The target is a DUF4279 domain-containing protein from Myxococcaceae, possibly just one domain of it: MIVGVLRVSSPAFDVKAFLTRFPGLEPETVWRRGEPRQPRGEHADSGFHRTIVEAETGGEAVAEASRALTAMGPALEELRRLAVPCVVDFGMFIGGARRFTGSLALSPGDLRWFAEQGVGVTVSAYPASDEEDAEPASH

The starting binder is a nanobody, numbered sequentially along its chain: QVQLVESGGGLVQSGDSLRLSCTASGRFLTILYMGWYRQAPGKRRELVADISKDGSTNYADSVKGRFTISRDNTKDTVYLQMNSLKPEDTAVYYCNALTEFLGADYWGKGTQVTVSS

A model of the two together, with the target as the first chain:
Amino acid sequence: MIVGVLRVSSPAFDVKAFLTRFPGLEPETVWRRGEPRQPRGEHADSGFHRTIVEAETGGEAVAEASRALTAMGPALEELRRLAVPCVVDFGMFIGGARRFTGSLALSPGDLRWFAEQGVGVTVSAYPASDEEDAEPASH
Amino acid sequence: QVQLVESGGGLVQSGDSLRLSCTASGRFLTILYMGWYRQAPGKRRELVADISKDGSTNYADSVKGRFTISRDNTKDTVYLQMNSLKPEDTAVYYCNALTEFLGADYWGKGTQVTVSS
């Protein structure tokens, strides 16, 4: 399982106004500068994030991210105009019995395309456990 | 990915007690912190209390000595015991959880606590 989260934030970003203009984004988390954050302190910026990828392979994950970002074309264009950083963070569990290694392969064309969208790529790897290796959540 | 369900809110009188609970469910459920925030009308959301996976607690000054947070990691549940309630404790109380996987904060829908004088 690879999960991709779109992360969008900036200290000067008026996230409330932006989301009012683009209601179809449906973010999972929204925060504004100065709001409280865990474990402590206040958010230094305003932003949102949303899961846009749940895939079994790296190739599927990249393709799914491309489709989701294409569907957000007008919103991404506005974020580029506002100079608000955008990143897709790909998370995966590795080192377990089901998936000892994991990979995310981005062709030169993929890299160019993400750059053209103004979207960075991060990969976050986590140690697997027997529980993360359990049967898929089909039940 | 993670859902938080609060319960235990209601209308009480000054000096009364209430116990809130919040249960987390979902995939990749390693939770670093769980806690309670509150928001009164016209005010910013503020921390009430949180508790780490290892049991370390933190409280807002306004609730120290009156509120107690506790956590049952086997049920992915956090509790807030609220004693000696005051009208200024009136707010919507939100459960929050910070997960290890992709460092995401999740929020409950909130539960209303109203303390009449």

The target site has two parts: a strand surface including V3, V5, H49, G91 and Y126, and a loop running through P36, R37, Q38, P39 and R40. All structures and binding outcomes here are computed predictions, with nothing measured. Each mutant is made from, and compared with, the best design so far, called the template. Mutations are always in the binder.

Does G103N favour or disfavour binding? G103, in CDR3, only grazes target Y126.

It favours predicted binding and becomes the template. The backbone of N103 hydrogen-bonds to target R37, while binder D105 gains a salt bridge to R37 and a hydrogen bond to H43. Replacing a flexible glycine may settle CDR3 against the target loop, outweighing some lost strand packing.

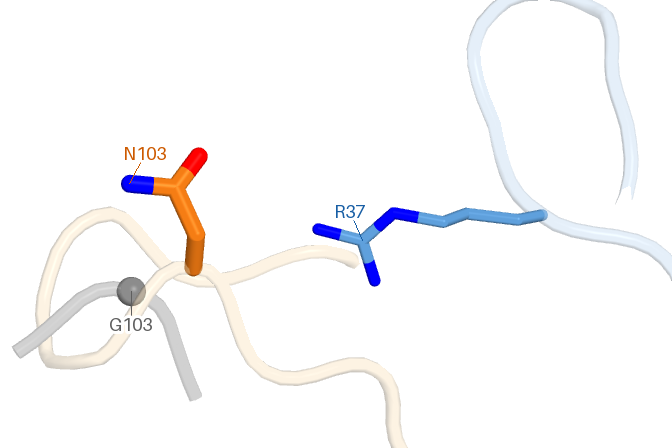
G103N near target R37, with the old side chain gray, the new one orange and target residues blue. Dashes in these pictures mark polar contacts in a single prediction; the text goes by what most predictions agree on, which may be fewer bonds.

Would dropping F28Y+L102N+D105E mean missing a better binder? F28, in CDR1, packs against target V3 and F93. In CDR3, L102 contacts target V5 and Y126, and D105 holds R37 and H43.

No, predicted binding declines sharply. N102 adds a hydrogen bond to target R7, but the R37 salt bridge and two backbone hydrogen bonds to the loop disappear. The longer glutamate may fit poorly, though no mutation is isolated.

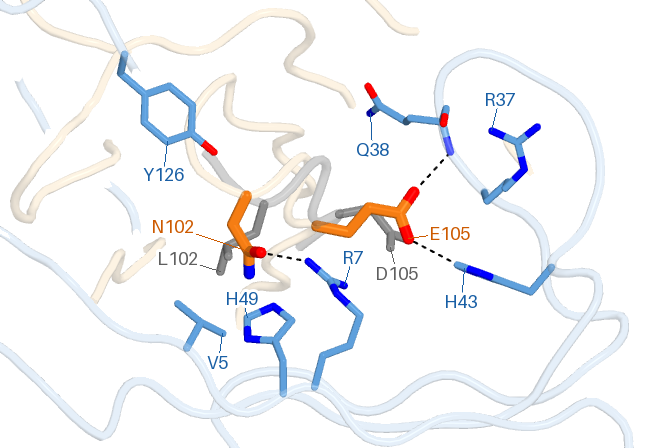
L102N and D105E with target V5, R7, R37, H43 and Y126.

N58Y: keep or toss? N58, in CDR2, just brushes target R40.

Keep; predicted binding improves, making this the template. Y58 and binder framework residue L47 now both pack against R40. An aromatic ring probably offers arginine a broader resting surface than asparagine does.

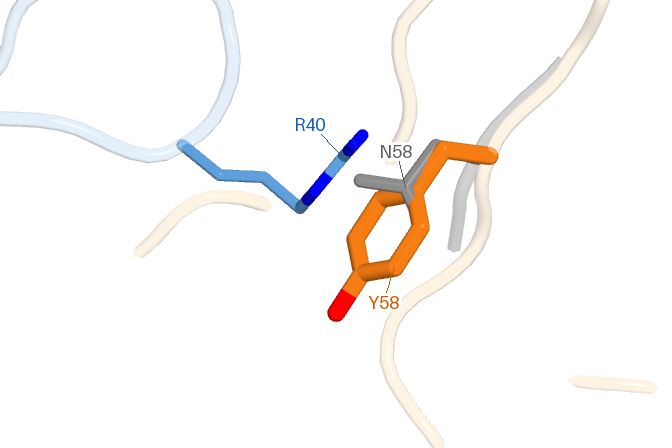
N58Y beside target R40.

How does G35A+D50T+L102V affect binding? G35 in CDR1 and D50 in CDR2 lie lightly against the target loop. L102 packs against target V5 and H49, with a backbone hydrogen bond to Y126.

It strongly disfavours predicted binding. A35 presses on target Q38, V102 trades H49 for D89, and the pose shifts, losing the salt bridge and backbone hydrogen bond to R37. Crowding near Q38 is one possible cause.

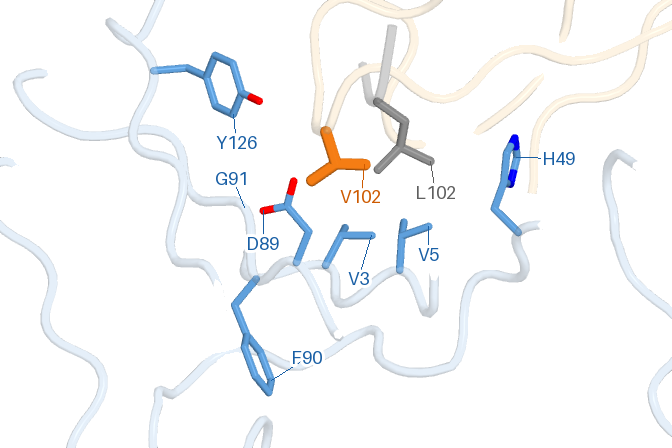
L102V with target V3, V5, H49, D89 and Y126.

Would skipping G35Y+L98E+L102Q cost us a better binder? G35 and CDR3's L98 both skim target Q38, while L102 rests on V5 and H49.

No, predicted binding is far worse, and no reliable pose emerges. A bulky ring beside Q38 or the loss of two hydrophobic side chains could be responsible.

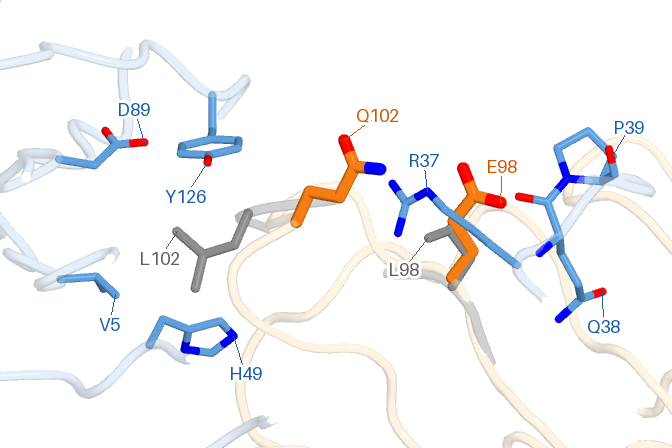
L102Q and L98E, laid onto the template's pose, near target V5, Q38 and H49.

Keep or toss R27Y+Y33L+N103D? In CDR1, R27 forms a salt bridge with target E54 and Y33 packs against Q38 and P39. N103's backbone bonds to target R37.

Toss; predicted binding worsens greatly, with no dependable pose. Removing a charge pair and an aromatic contact together may be too costly, but the effects cannot be separated.

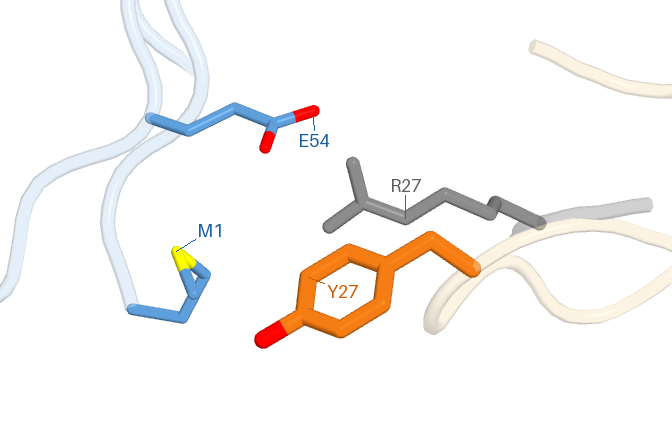
R27Y near target M1 and E54.

Is D50N+E100L+L102P favourable for binding? D50 barely reaches target residues Q38 to R40. In CDR3, E100 leans on target Y126, and L102 contacts V5, H49 and Y126.

It favours predicted binding, and all three mutations enter the template. N50 hydrogen-bonds to target Q38 and the backbone of P39, plausibly because an amide can donate bonds that aspartate cannot. L100 gives Y126 a nonpolar partner. P102 keeps the V5 and H49 packing and may stiffen CDR3, while binder F101 gains target D89 and G91. Some hydrogen bonds, including N103's, are lost, and no single mutation can take the credit.

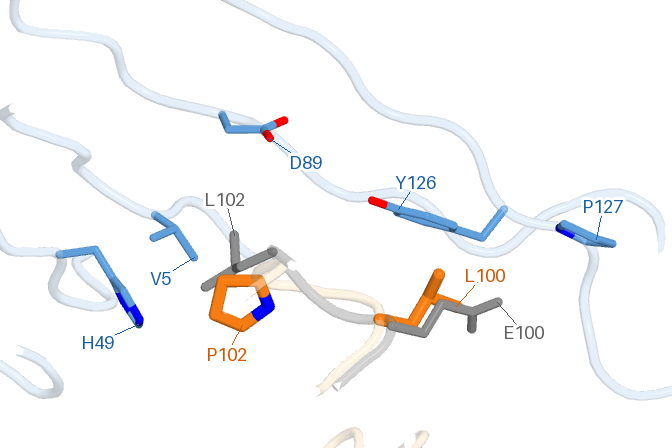
L102P and E100L with target V5, H49, D89 and Y126.

Would leaving out Y106F mean overlooking a better binder? Y106, in CDR3, hydrogen-bonds to target E28 and packs against T29.

No, predicted binding falls steeply. Without the hydroxyl, F106 merely packs against E28, and binder F28 and F101 each lose a contact. A wholly nonpolar ring may be a poor neighbour for that carboxylate.

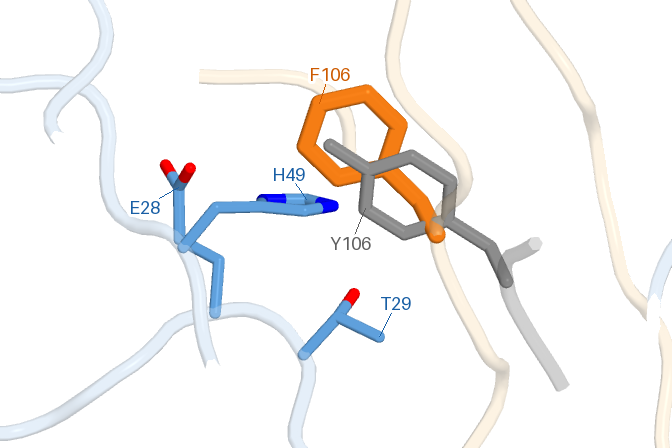
Y106F with target E28, T29 and H49.

L98S+P102L+D105N: keep or toss? L98 packs against target Q38, P102 against V5 and H49, and D105 against R37 while bonding to Q38's backbone.

Toss; predicted binding worsens. S98 and N105 retain those contacts, but L102 loses H49, and binder Y33 and Y37 loosen their hold on Q38. Lost rigidity or charge might contribute.

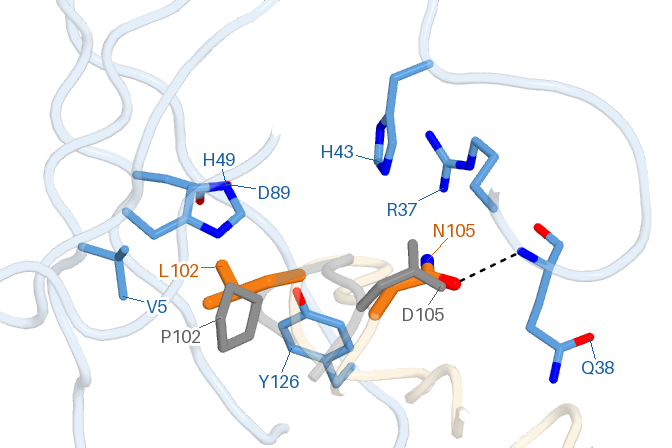
D105N and P102L with target V5, R37, Q38, H49 and Y126.

Does L100Y help or hinder binding? L100 packs against target Y126.

It hinders predicted binding. Y100 hardly reaches Y126, suggesting that the larger, flatter side chain cannot settle where leucine does.

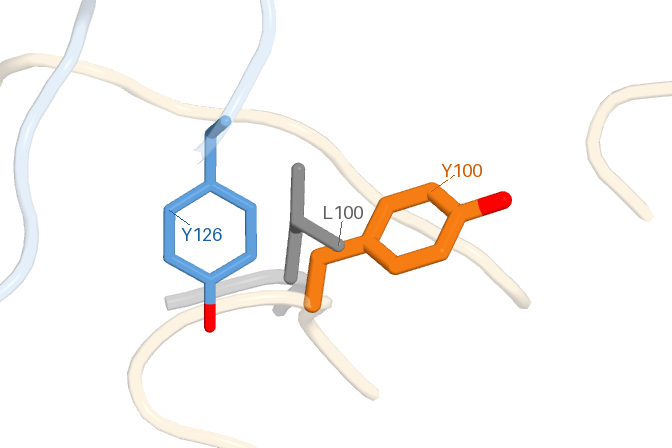
L100Y beside target Y126.

If F28V+F101Q+P102L is dropped, is a better binder missed? F28 covers target M1 and V3. F101 spans target V3, V5, D89, G91 and Y126, with P102 alongside on V5 and H49.

No, predicted binding is much poorer, and the model cannot place the binder with confidence. Removing both aromatic rings probably strips much of the cover from this largely hydrophobic patch.

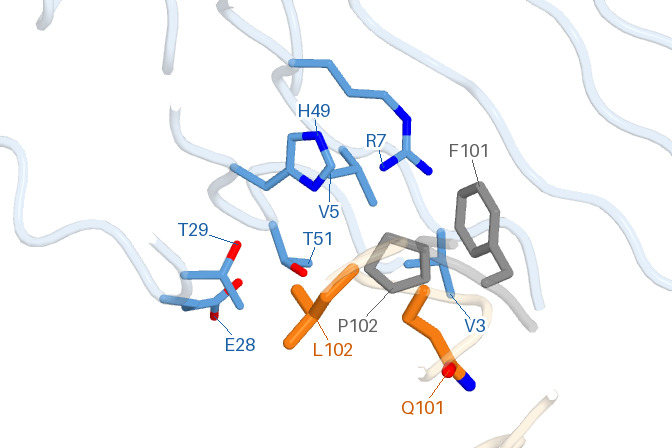
F101Q and P102L near target V3, V5, R7 and H49.

Keep or toss F101M? F101 is the ring lying across target V3, V5, D89, G91 and Y126.

Toss; predicted binding worsens. M101 leaves V5 and D89 for target M92 and F93, the pose shifts, and binder Y33 loses Q38. Hydrophobicity alone seems insufficient, so the ring's shape likely matters.

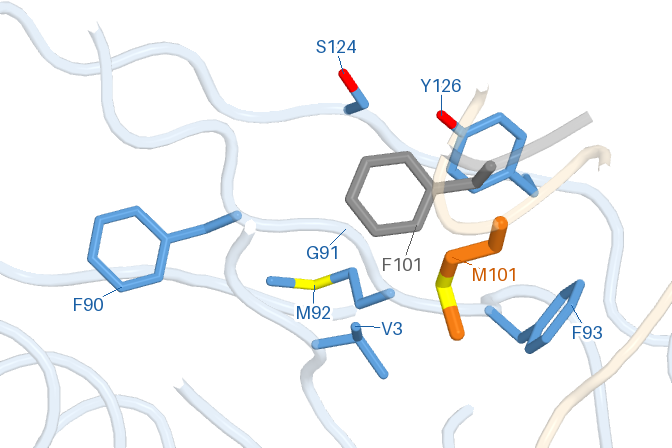
F101M with target V3, G91, M92, F93 and Y126.

What does F28G+L100R+A104G do to binding? F28 packs against target M1 and V3, L100 against Y126, and CDR3's A104 against H49.

It heavily disfavours predicted binding, leaving no trustworthy pose. Two glycines remove packing and add flexibility, while arginine brings charge to a nonpolar contact. Any of these could be responsible.

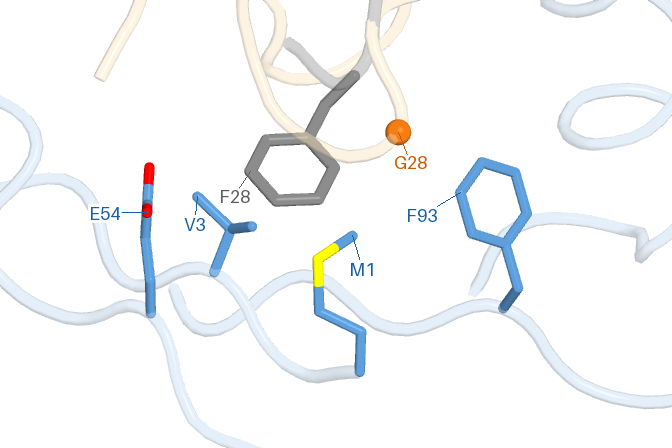
F28G near target M1, V3, E54 and F93.

Would passing over N50D+K53V+Y58N forfeit a better binder? In CDR2, N50 bonds to target Q38 and P39, K53 has no lasting contact, and Y58 supports R40.

No, predicted binding declines sharply. D50 and N58 only brush the loop, V53 stays clear, and binder Y33 and N96 lose backbone hydrogen bonds to Q38. Undoing two earlier mutations probably weakens the hold on the whole loop.

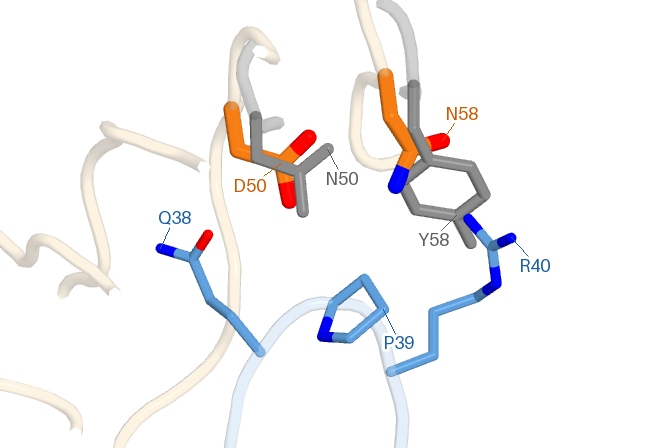
N50D and Y58N with target Q38, P39 and R40.

A97L: keep or toss? A97, in CDR3, makes only glancing contact with target Q38.

Toss; predicted binding worsens. L97 adds no real packing, while hydrogen bonds elsewhere rearrange, with binder D105 losing target Q38 and Y106 losing E28. The extra bulk may disturb the base of CDR3.

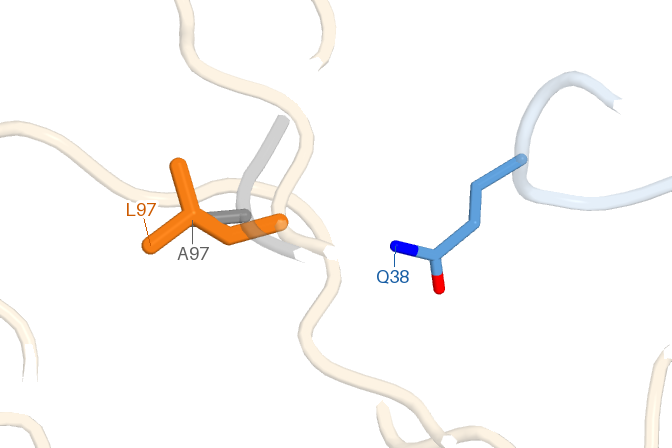
A97L near target Q38.

Does Y106H favour or disfavour binding? Y106 bonds to target E28 and rests on T29.

It does neither: predicted binding is about the same, and the template keeps tyrosine. H106 loses the E28 bond and only grazes T29, so losing that bond cannot alone explain Y106F. A ring with some polarity may suffice, though the contacts do not settle this.

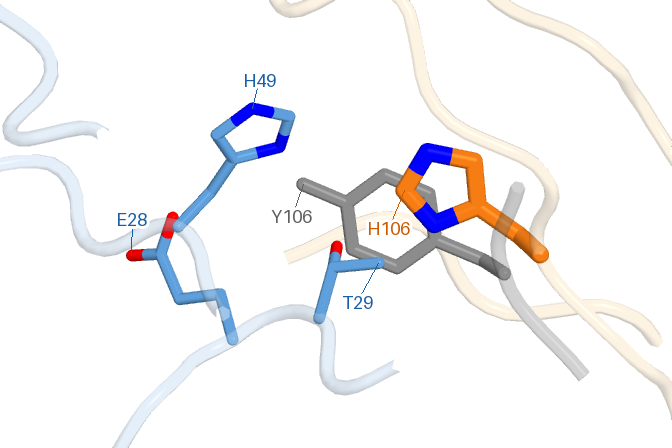
Y106H with target E28, T29 and H49.

Would discarding G35Q mean losing a better binder? G35 sits just within reach of target Q38.

No, predicted binding is far worse, with no credible pose. Together with the alanine and tyrosine mutants, this single mutation suggests that Q38 needs the space glycine leaves open.

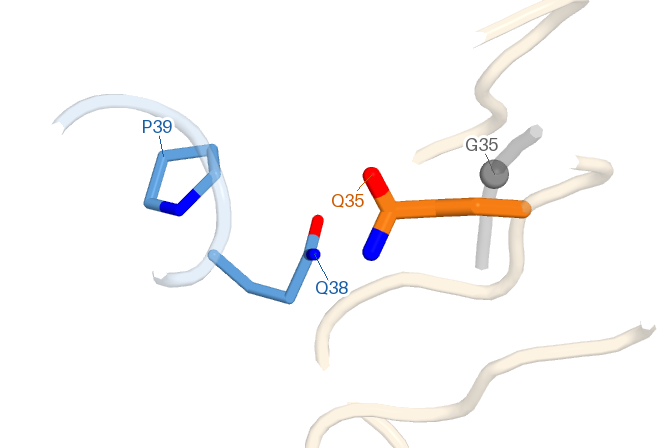
G35Q near target Q38 and P39.

Keep or toss N50I? N50 hydrogen-bonds to target Q38 and the backbone of P39.

Toss; predicted binding worsens greatly. I50 packs against P39 but makes neither bond, and binder Y33 loses Q38 too. Aspartate and threonine also fail to make these bonds, which points to the amide as the useful feature.

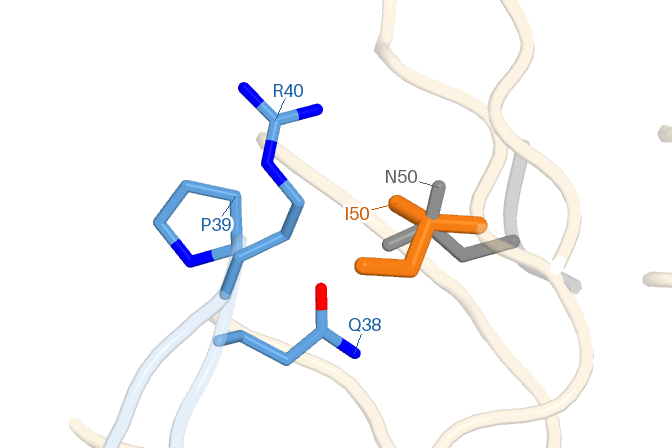
N50I with target Q38, P39 and R40.

The best design overall carries D50N+N58Y+E100L+L102P+G103N. It has a confidently modelled interface and is predicted to bind far better than the start: QVQLVESGGGLVQSGDSLRLSCTASGRFLTILYMGWYRQAPGKRRELVANISKDGSTYYADSVKGRFTISRDNTKDTVYLQMNSLKPEDTAVYYCNALTLFPNADYWGKGTQVTVSS

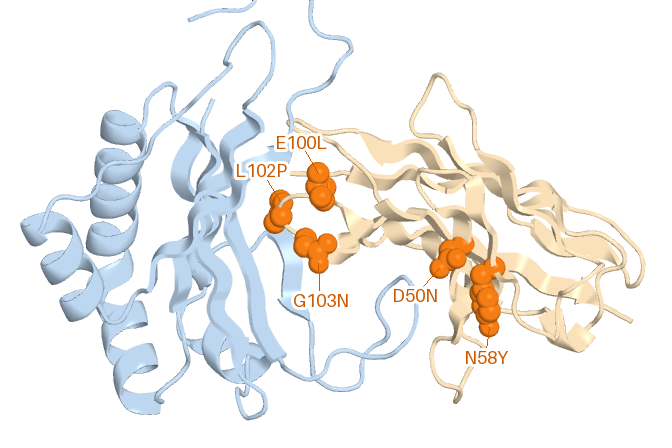
The final complex, with the target pale blue, the binder pale orange and side chains that differ from the start as orange spheres.

What does this target want from a binder?

On the strands, the predictions favour closely fitted nonpolar side chains: phenylalanine at binder position 101 over target V3, V5 and G91, and leucine at 100 against Y126. Binder F28, P102 and A104 complete this surface, and R27 pairs with target E54, though these four are only tested in combination. Position 106, beside target E28, takes tyrosine or histidine.

At the target loop, they favour hydrogen bonds and room around Q38. Binder N50 supplies an amide, G35 leaves space, and Y33 and N96 add further bonds. Y58 supports target R40, D105 lies against R37, and asparagine is preferred to glycine at 103.

The predictions argue against added bulk at binder positions 35 and 97, isoleucine at 50, tyrosine at 100, methionine at 101 and phenylalanine at 106.